Student: A tryptophan sits in a loop at this site on TniQ, a protein from Nonomuraea, and the binder facing it is a nanobody.

The target sequence is: MPVPYVTAYDGEHVTYQLTLVADETATDGIRMSYADETATDRMFGVLWHRHGMTRTGRPMWRLVNTLRQRRCMLRSLCQVCGKTAVDGDTGRIWWLLPEAPGRCPDGGWYTNTPPTCAACVPVARNHCPQLRKWSRLCTVSEAEPYGVVAEVFTPISGTLASVDAATELPLDAFRKLEMALAKQLVVSLDDLRPA

The starting binder is: EVQVVESGGGLVQPGGSLRLSCAASGFTFSSSNVAMGWYRQAPGNQHERVAIITGDGDTEYPDSVKGRFTISRDNAKNTGYLQMNSLKSEDTAVYYCATAIWRRFVDMSEYWGQGTQVTVSS

Backbone model:
Amino acid sequence: MPVPYVTAYDGEHVTYQLTLVADETATDGIRMSYADETATDRMFGVLWHRHGMTRTGRPMWRLVNTLRQRRCMLRSLCQVCGKTAVDGDTGRIWWLLPEAPGRCPDGGWYTNTPPTCAACVPVARNHCPQLRKWSRLCTVSEAEPYGVVAEVFTPISGTLASVDAATELPLDAFRKLEMALAKQLVVSLDDLRPA
Amino acid sequence: EVQVVESGGGLVQPGGSLRLSCAASGFTFSSSNVAMGWYRQAPGNQHERVAIITGDGDTEYPDSVKGRFTISRDNAKNTGYLQMNSLKSEDTAVYYCATAIWRRFVDMSEYWGQGTQVTVSS
């Protein structure tokens, strides 16, 4: 059974240290950072979990590589094969969506599940029993950044303590995002149609 | 405790009809974080989804039953239904009501009934 493109490998682990830095633009004058933060560690105003991209070592079947998941969401790439999920004839993006909550206020869907091209649907369903039983195949016209799945922290005596290992935060949740480590991109889906 | 219980199976002639019921407790079918489906399994085969309805009322059917089967729910009774018309011998199977409940993100629990036998034979 092929290893999905978004699956992390144990050789992709990156050791890092989270810290607090003074920031006059932050809500409480402090924000979370890496000890060695660079510009590539932030996107959409939030700090992102680091991974290597080498696919070395053993597949971690329950772990998503943050950078590949985000890349799939931003570039409409298939979570299984890493190639385009855009249909060459229609220009629409293929999505194998969980039968899931995640309704925007305007009634649209949002999801952390990356696209799945039509050719990879059988592989995705065989790999994940929940997708086999509890999914629908759809197409959408566009996917737009909406939020993140993130670990949220709070300061305690000059260190950071995890408050929630995984929560969904919209990209306009500025106060919470200051203390969040984003692990997956969440997108809203436009003009969703059954396949 | 979340529970679903099927009823309404039986023996029917080809071309006949049956209505299966799925009584729910511990959750509400109309909740937006819920999906309810009907699955069937004949001996030697895998489970096949024959219908699904979401909390928002969206439905889907595979081509093998489209036009013949209809999933619905009655919110007042918190009960789902599968109306099966124009039954064929190949519809013979144990039919299961199942539900998925998403609590947060991808945190999903599923609950299955014990199944009800549908036999289509002349």

Tutor: That is the target's Trp134, numbering each chain sequentially rather than by an antibody scheme. Every structure and outcome here is a computed prediction, with no experiment to confirm it. Each trial mutates the current lead, initially the starting binder, and is compared with it.

Student: T99W changes the binder's Thr99 in CDR3, which only grazes the target's Trp134. Is predicted binding preserved, improved, or reduced?

Tutor: Greatly reduced, in the prediction. No reliable pose emerges, so contacts cannot explain it, though tryptophan may simply be too large here.

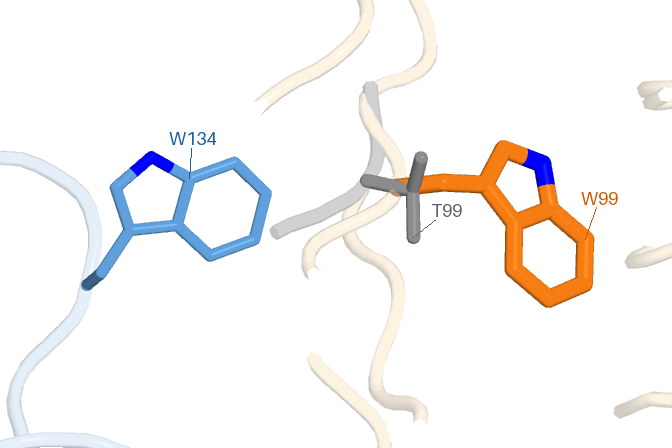
T99W is overlaid on the earlier pose beside target Trp134, with the old side chain gray, the new one orange and the target blue. Throughout, dashed lines are the polar contacts of just the one model drawn; a bond that most other predictions lack is treated as absent in the text.

Student: Take I52L, F105L and V106T. Binder Ile52 rests against target Glu99 and Trp134, Phe105 against target Glu168, and Val106 brushes target Asn112. Do these mutations help or hurt?

Tutor: They are predicted to help, and this becomes the current lead. Leu52 keeps the same partners. Leu105 nestles among target Pro101, Tyr110, Thr111, Asn112, Glu168 and Val186, its backbone hydrogen-bonding to Glu168, while Thr106 meets target Val149. Target Glu99 gains contact with binder Thr54 but loses its salt bridge to binder Arg49. A better-seated CDR3 is plausible, though no mutation is isolated.

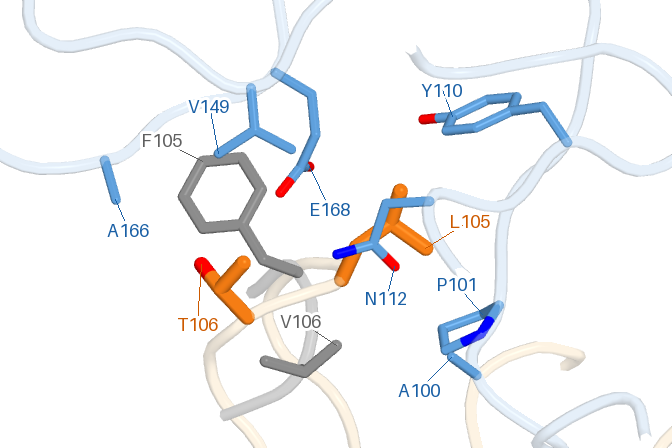
F105L and V106T are shown with target Tyr110, Asn112, Val149 and Glu168.

Student: F29L changes a CDR1 residue with no lasting target contact, and L52I restores isoleucine against target Glu99 and Trp134. Good or bad for binding?

Tutor: Good, by prediction, and both carry forward into the current lead. Leu29 still has no steady partner and Ile52 touches the same pair, so the contacts leave the gain unexplained.

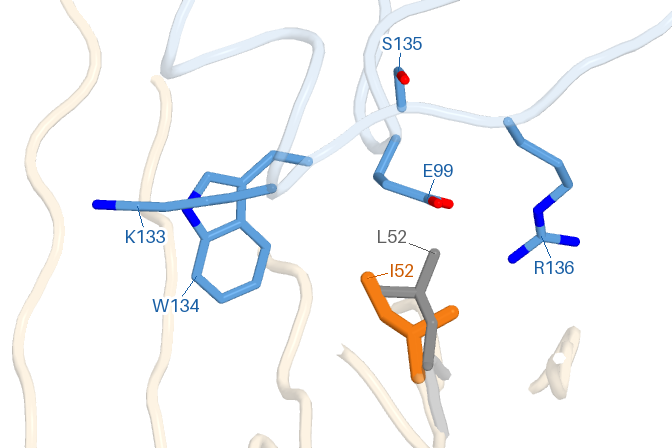
L52I is shown with target Glu99 and Trp134.

Student: What happens to affinity with A100L and L105D? The binder's Ala100 lies against target Trp134, and its Leu105 occupies the target patch around Tyr110, Glu168 and Val186.

Tutor: Predicted affinity falls sharply. The binder docks differently, with Leu100 on target Gln130 and Asp105 forming a backbone-to-backbone hydrogen bond with the target's Ala100. Crowding at Trp134 could be responsible, as could placing an acid near Glu168.

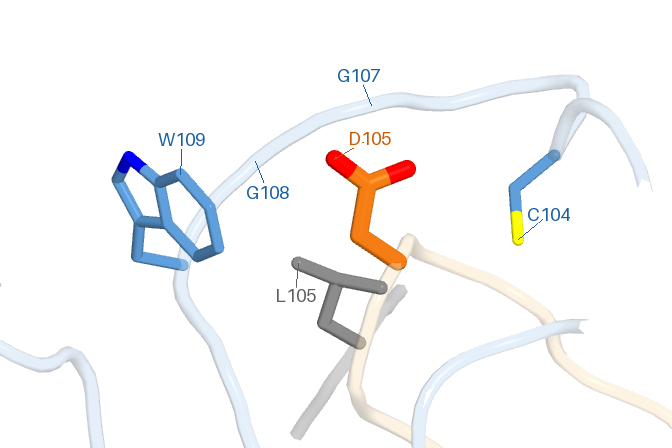
L105D is shown near target Cys104 and Trp109, with the old binder overlaid on the new pose.

Student: Rate T99L, R104G and E110I together as positive, negative, or null for affinity. Binder Thr99 grazes target Trp134. Arg104 pairs with target Asp164 and hydrogen-bonds to the target's Ala166 backbone, while Glu110 pairs with target Lys133 and hydrogen-bonds to Trp134.

Tutor: Strongly negative, most likely, as modelled. There is no trustworthy pose. Removing two salt bridges is a reasonable suspect, but the larger residue at binder position 99 may contribute.

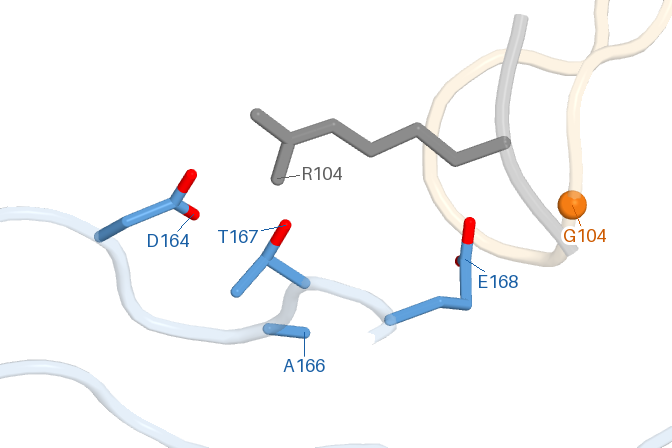
R104G is overlaid on the earlier pose near target Asp164 and Ala166.

Student: Does L105F alone make a better or a worse binder? The leucine touches target Tyr110, Thr111, Asn112, Glu168 and Val186.

Tutor: A much worse binder is predicted. Phe105 reaches target Val149 but gives up Thr111 and the hydrogen bond to Glu168. Binder Thr106 loses Val149, and Arg104 loses its bond to target Ala166. This isolates the value of leucine, and suggests that the ring displaces its neighbors in the loop.

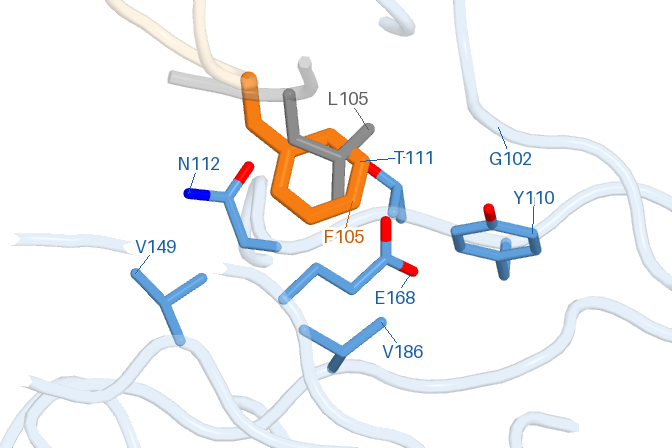
L105F is shown with target Tyr110, Asn112, Val149, Glu168 and Val186.

Student: Is binding preserved, improved, or reduced following L105W, which replaces that leucine in the same patch?

Tutor: Predicted binding is greatly reduced. Trp105 touches target Tyr110, Tyr146, Glu168 and Val186 and keeps the backbone hydrogen bond, but leaves target Thr111 and Asn112. Binder Thr106 again loses Val149. Shape seems to matter more than extra hydrophobic surface.

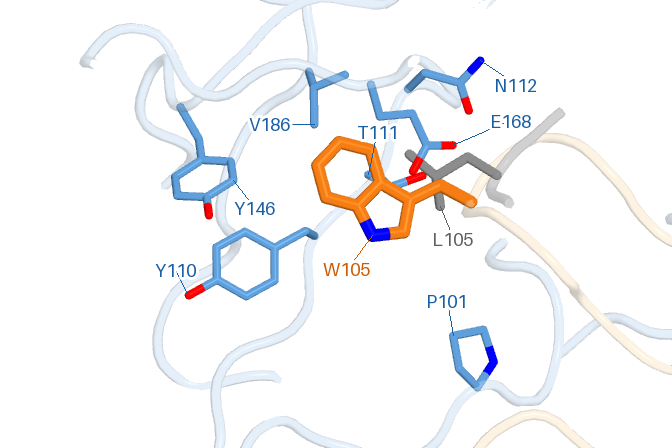
L105W is shown with target Tyr110, Tyr146, Glu168 and Val186.

Student: Do G37S and D56E help or hurt? Binder Gly37 just skims target Trp134, and Asp56 in CDR2 forms a salt bridge with target Arg103.

Tutor: They are predicted to hurt badly, leaving no dependable pose. Serine adds a side chain where there may be no room, and glutamate holds its charge farther out than aspartate. Either could be the cause.

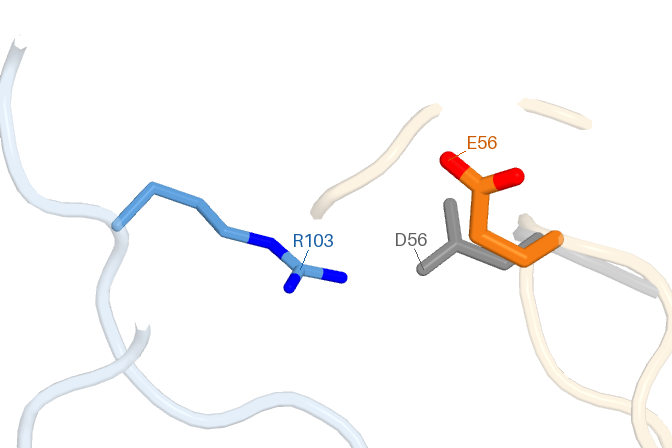
D56E is overlaid on the earlier pose beside target Arg103.

Student: Good or bad for binding: E60D, R104G and L105F? Binder Glu60 touches target Arg136 near the like-charged target Glu99. Arg104 holds target Asp164 and Ala166, and Leu105 fills its patch.

Tutor: Bad, the prediction says. Asp60 stays on Arg136, and Gly104 merely brushes target Glu168. Phe105 keeps the leucine's contacts and adds target Val149, which binder Thr106 loses. The drop is milder than with L105F alone, so the other mutations may partly compensate.

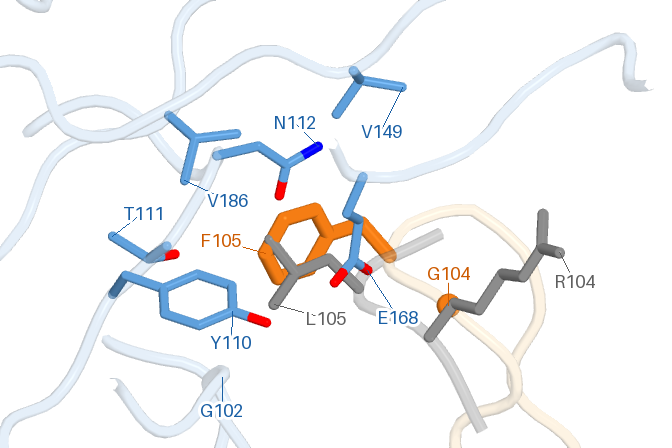
L105F and R104G are shown with target Tyr110, Val149, Glu168 and Val186.

Student: What happens to affinity when A100Y and R104H are introduced? They replace the binder's alanine on target Trp134 and its arginine paired with target Asp164.

Tutor: Computed affinity falls steeply, and the binder cannot be placed with confidence. Tyrosine may overfill the alanine's space, while histidine, shorter and mostly neutral, is probably a poor substitute in a salt bridge.

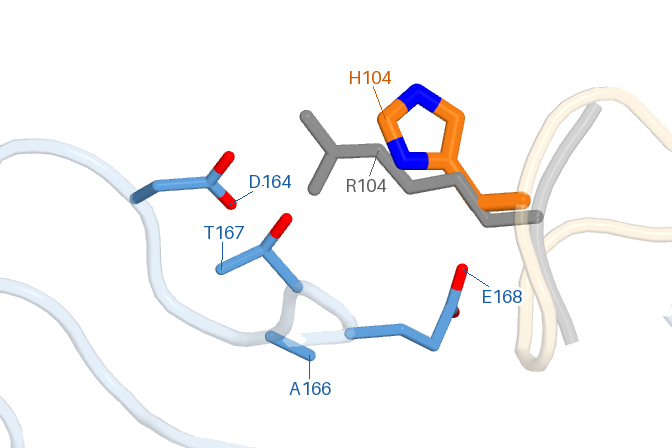
R104H is overlaid on the earlier pose near target Asp164 and Ala166.

Student: Rate V34T with A35G as positive, negative, or null. In CDR1, Val34 has no consistent target contact, while Ala35 lies against target Trp134.

Tutor: Strongly negative for predicted affinity, with no convincing pose. Glycine removes the methyl group touching the tryptophan and loosens the backbone, and threonine might disturb the binder's own packing. The trial cannot separate these possibilities.

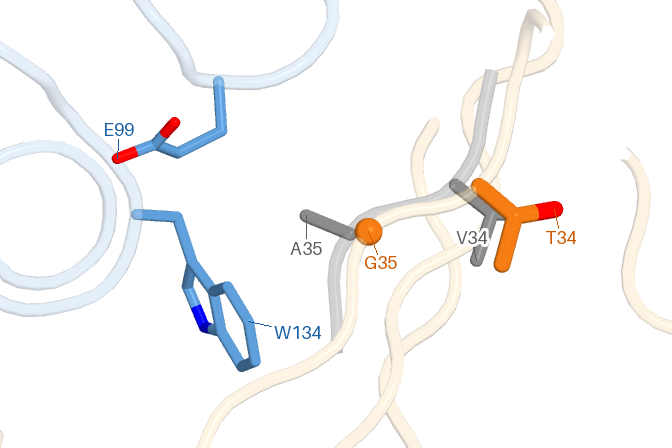
A35G and V34T are overlaid on the earlier pose near target Glu99 and Trp134.

Student: Do T106K and E110K turn this into a better or a worse binder? Binder Thr106 touches target Val149, and Glu110 engages target Lys133 and Trp134.

Tutor: A far worse binder is expected, and its placement is uncertain. Reversing the charge opposite Lys133 could turn attraction into repulsion, and a long, charged lysine may suit the nonpolar Val149 poorly.

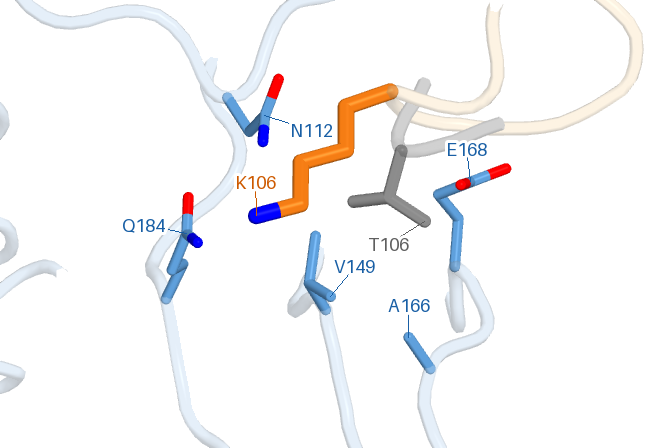
T106K is overlaid on the earlier pose near target Asn112, Val149 and Glu168.

Student: Is binding preserved, improved, or reduced following S32E, A98L and R104V? Binder Ser32 has no regular partner, Ala98 touches target Trp134, and Arg104 holds target Asp164 and Ala166.

Tutor: Much reduced, as computed. Glu32 reaches target Arg103, Leu98 stays on Trp134, and Val104 trades the arginine's polar bonds for packing against target Val149, Thr167 and Glu168. Binder Glu110 gains packing against target Lys133, but binder Arg49, Trp102 and Thr106 lose target Ser135, Glu99 and Val149, respectively. The new contacts apparently fail to repay these scattered losses.

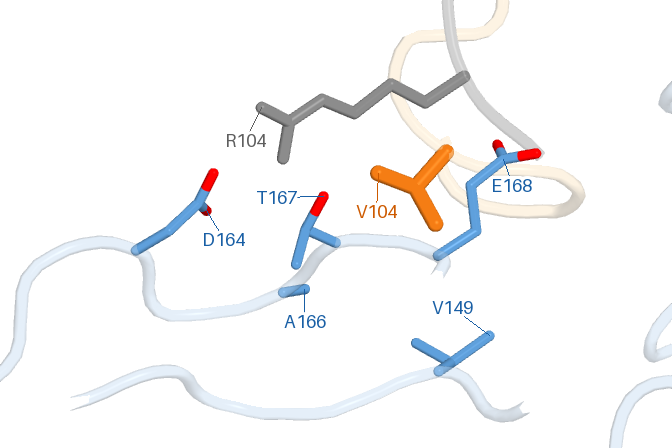
R104V is shown with target Val149, Asp164, Thr167 and Glu168.

Student: Does E60G help or hurt? The binder's Glu60 leans on target Arg136 and sits close to target Glu99.

Tutor: It helps predicted binding and joins the current lead. Gly60 makes no persistent target contact. Relieving repulsion between two acids probably outweighs the lost packing, which would also fit the milder drop in the trial containing the shorter Asp60.

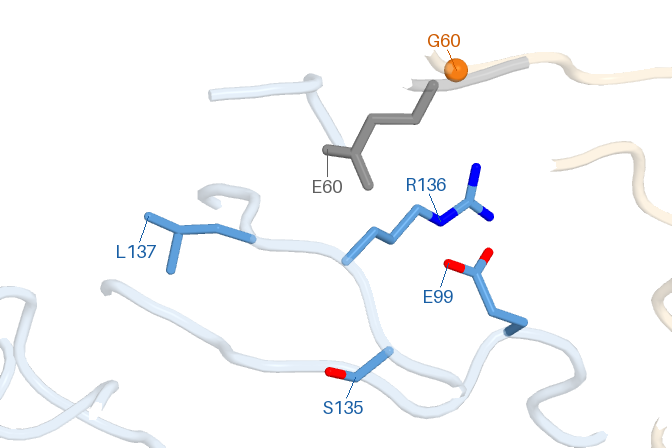
E60G is shown with target Glu99 and Arg136.

Student: Good or bad for binding: I52Y with W102T? Binder Ile52 and Trp102 both touch target Glu99 and Trp134, and Trp102 also covers the target's Pro98 and Ala100.

Tutor: Very bad, by prediction, with no credible pose. Threonine is unlikely to replace a broad aromatic face, and tyrosine may crowd a spot that accommodates isoleucine or leucine.

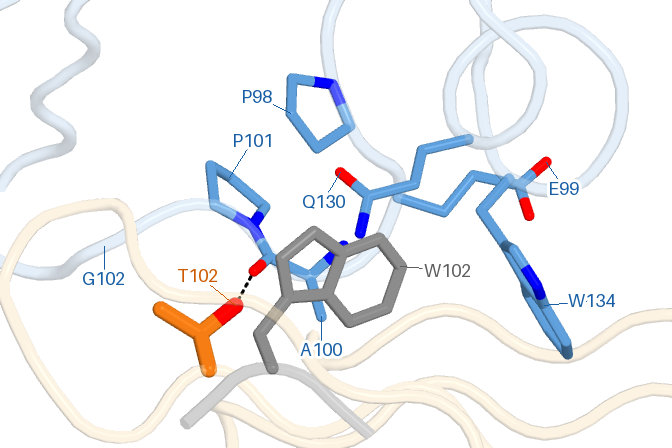
W102T is shown with target Pro98, Glu99, Ala100 and Trp134.

Student: What happens to affinity with D58S and E110M? In the current lead, Asp58 forms a salt bridge with target Arg136, and Glu110 hydrogen-bonds to target Trp134.

Tutor: Modelled affinity falls a long way, and no pose is reliable. Each mutation removes a carboxylate that has a partner. Presumably at least one of these acids is worth keeping, unlike binder Glu60.

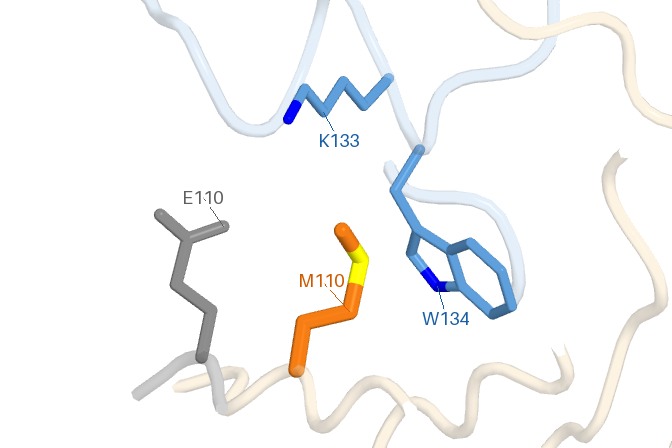
E110M is shown with target Lys133 and Trp134.

Student: Rate D56L as positive, negative, or null for affinity. Binder Asp56 makes a salt bridge with target Arg103 and rests on target Trp109.

Tutor: Null, most likely, in the prediction, so the current lead keeps aspartate. Leu56 lies against both Arg103 and Trp109, and that nonpolar contact may make up for the lost charge pair.

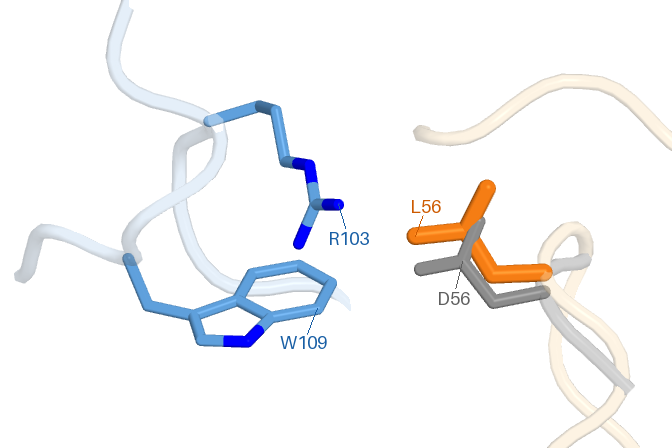
D56L is shown with target Arg103 and Trp109.

Student: Does L105Y make a better or a worse binder? The leucine now touches target Pro101, Tyr110, Thr111, Asn112, Glu168 and Val186.

Tutor: A far worse one, as predicted. Tyr105 touches target Gly102, Thr111, Asn112 and Glu168 and hydrogen-bonds to Thr111. However, it gives up the leucine's other partners and the backbone bond to Glu168, and binder Thr106 loses target Val149. Again a ring seems to unseat the loop.

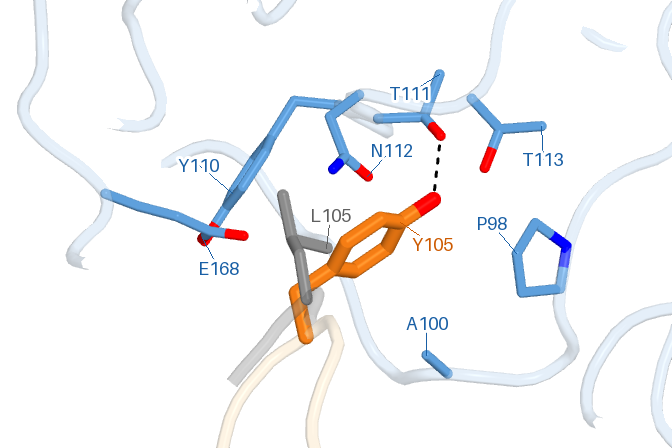
L105Y is shown with target Tyr110, Thr111, Asn112 and Glu168.

Student: Which design is best overall?

Tutor: The current lead, carrying F29L, E60G, F105L and V106T. It ranks far above the start, with a confidently predicted interface.

Its sequence is: EVQVVESGGGLVQPGGSLRLSCAASGFTLSSSNVAMGWYRQAPGNQHERVAIITGDGDTGYPDSVKGRFTISRDNAKNTGYLQMNSLKSEDTAVYYCATAIWRRLTDMSEYWGQGTQVTVSS

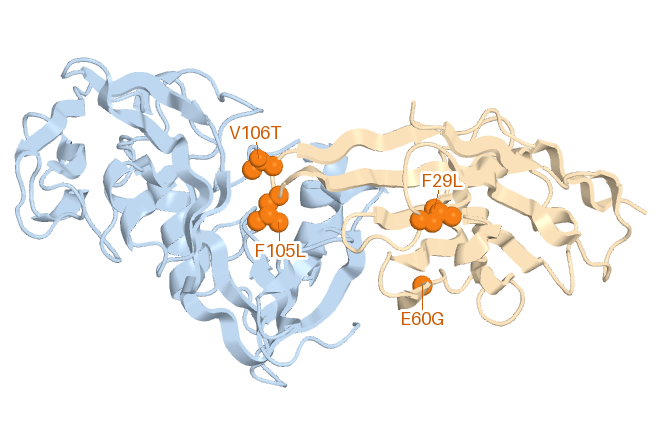
The whole final complex is shown with the target pale blue, the binder pale orange and the side chains that differ from the start as orange spheres.

Student: What does this target want from a binder?

Tutor: The predictions favor a close fit around target Trp134, using small alanines at binder positions 35, 98 and 100, aliphatic Ile52, and aromatic Tyr39 and Trp102. At the target patch around Tyr110 and Val186, they favor leucine at binder position 105, with neighboring Thr106 on target Val149.

They also favor complementary polar partners: binder Asp58 with target Arg136, Arg104 with target Asp164, Glu110 with target Trp134, and Arg49 with target Glu99 and the nearby backbone. Binder position 56 accepts aspartate or leucine. Much of this rests on modelled contacts or combined mutations, so the clearest warnings come from the single ones. In the binder, the predictions disfavor aromatic rings at 105, tryptophan at 99, and glutamate at 60 beside the target's Glu99.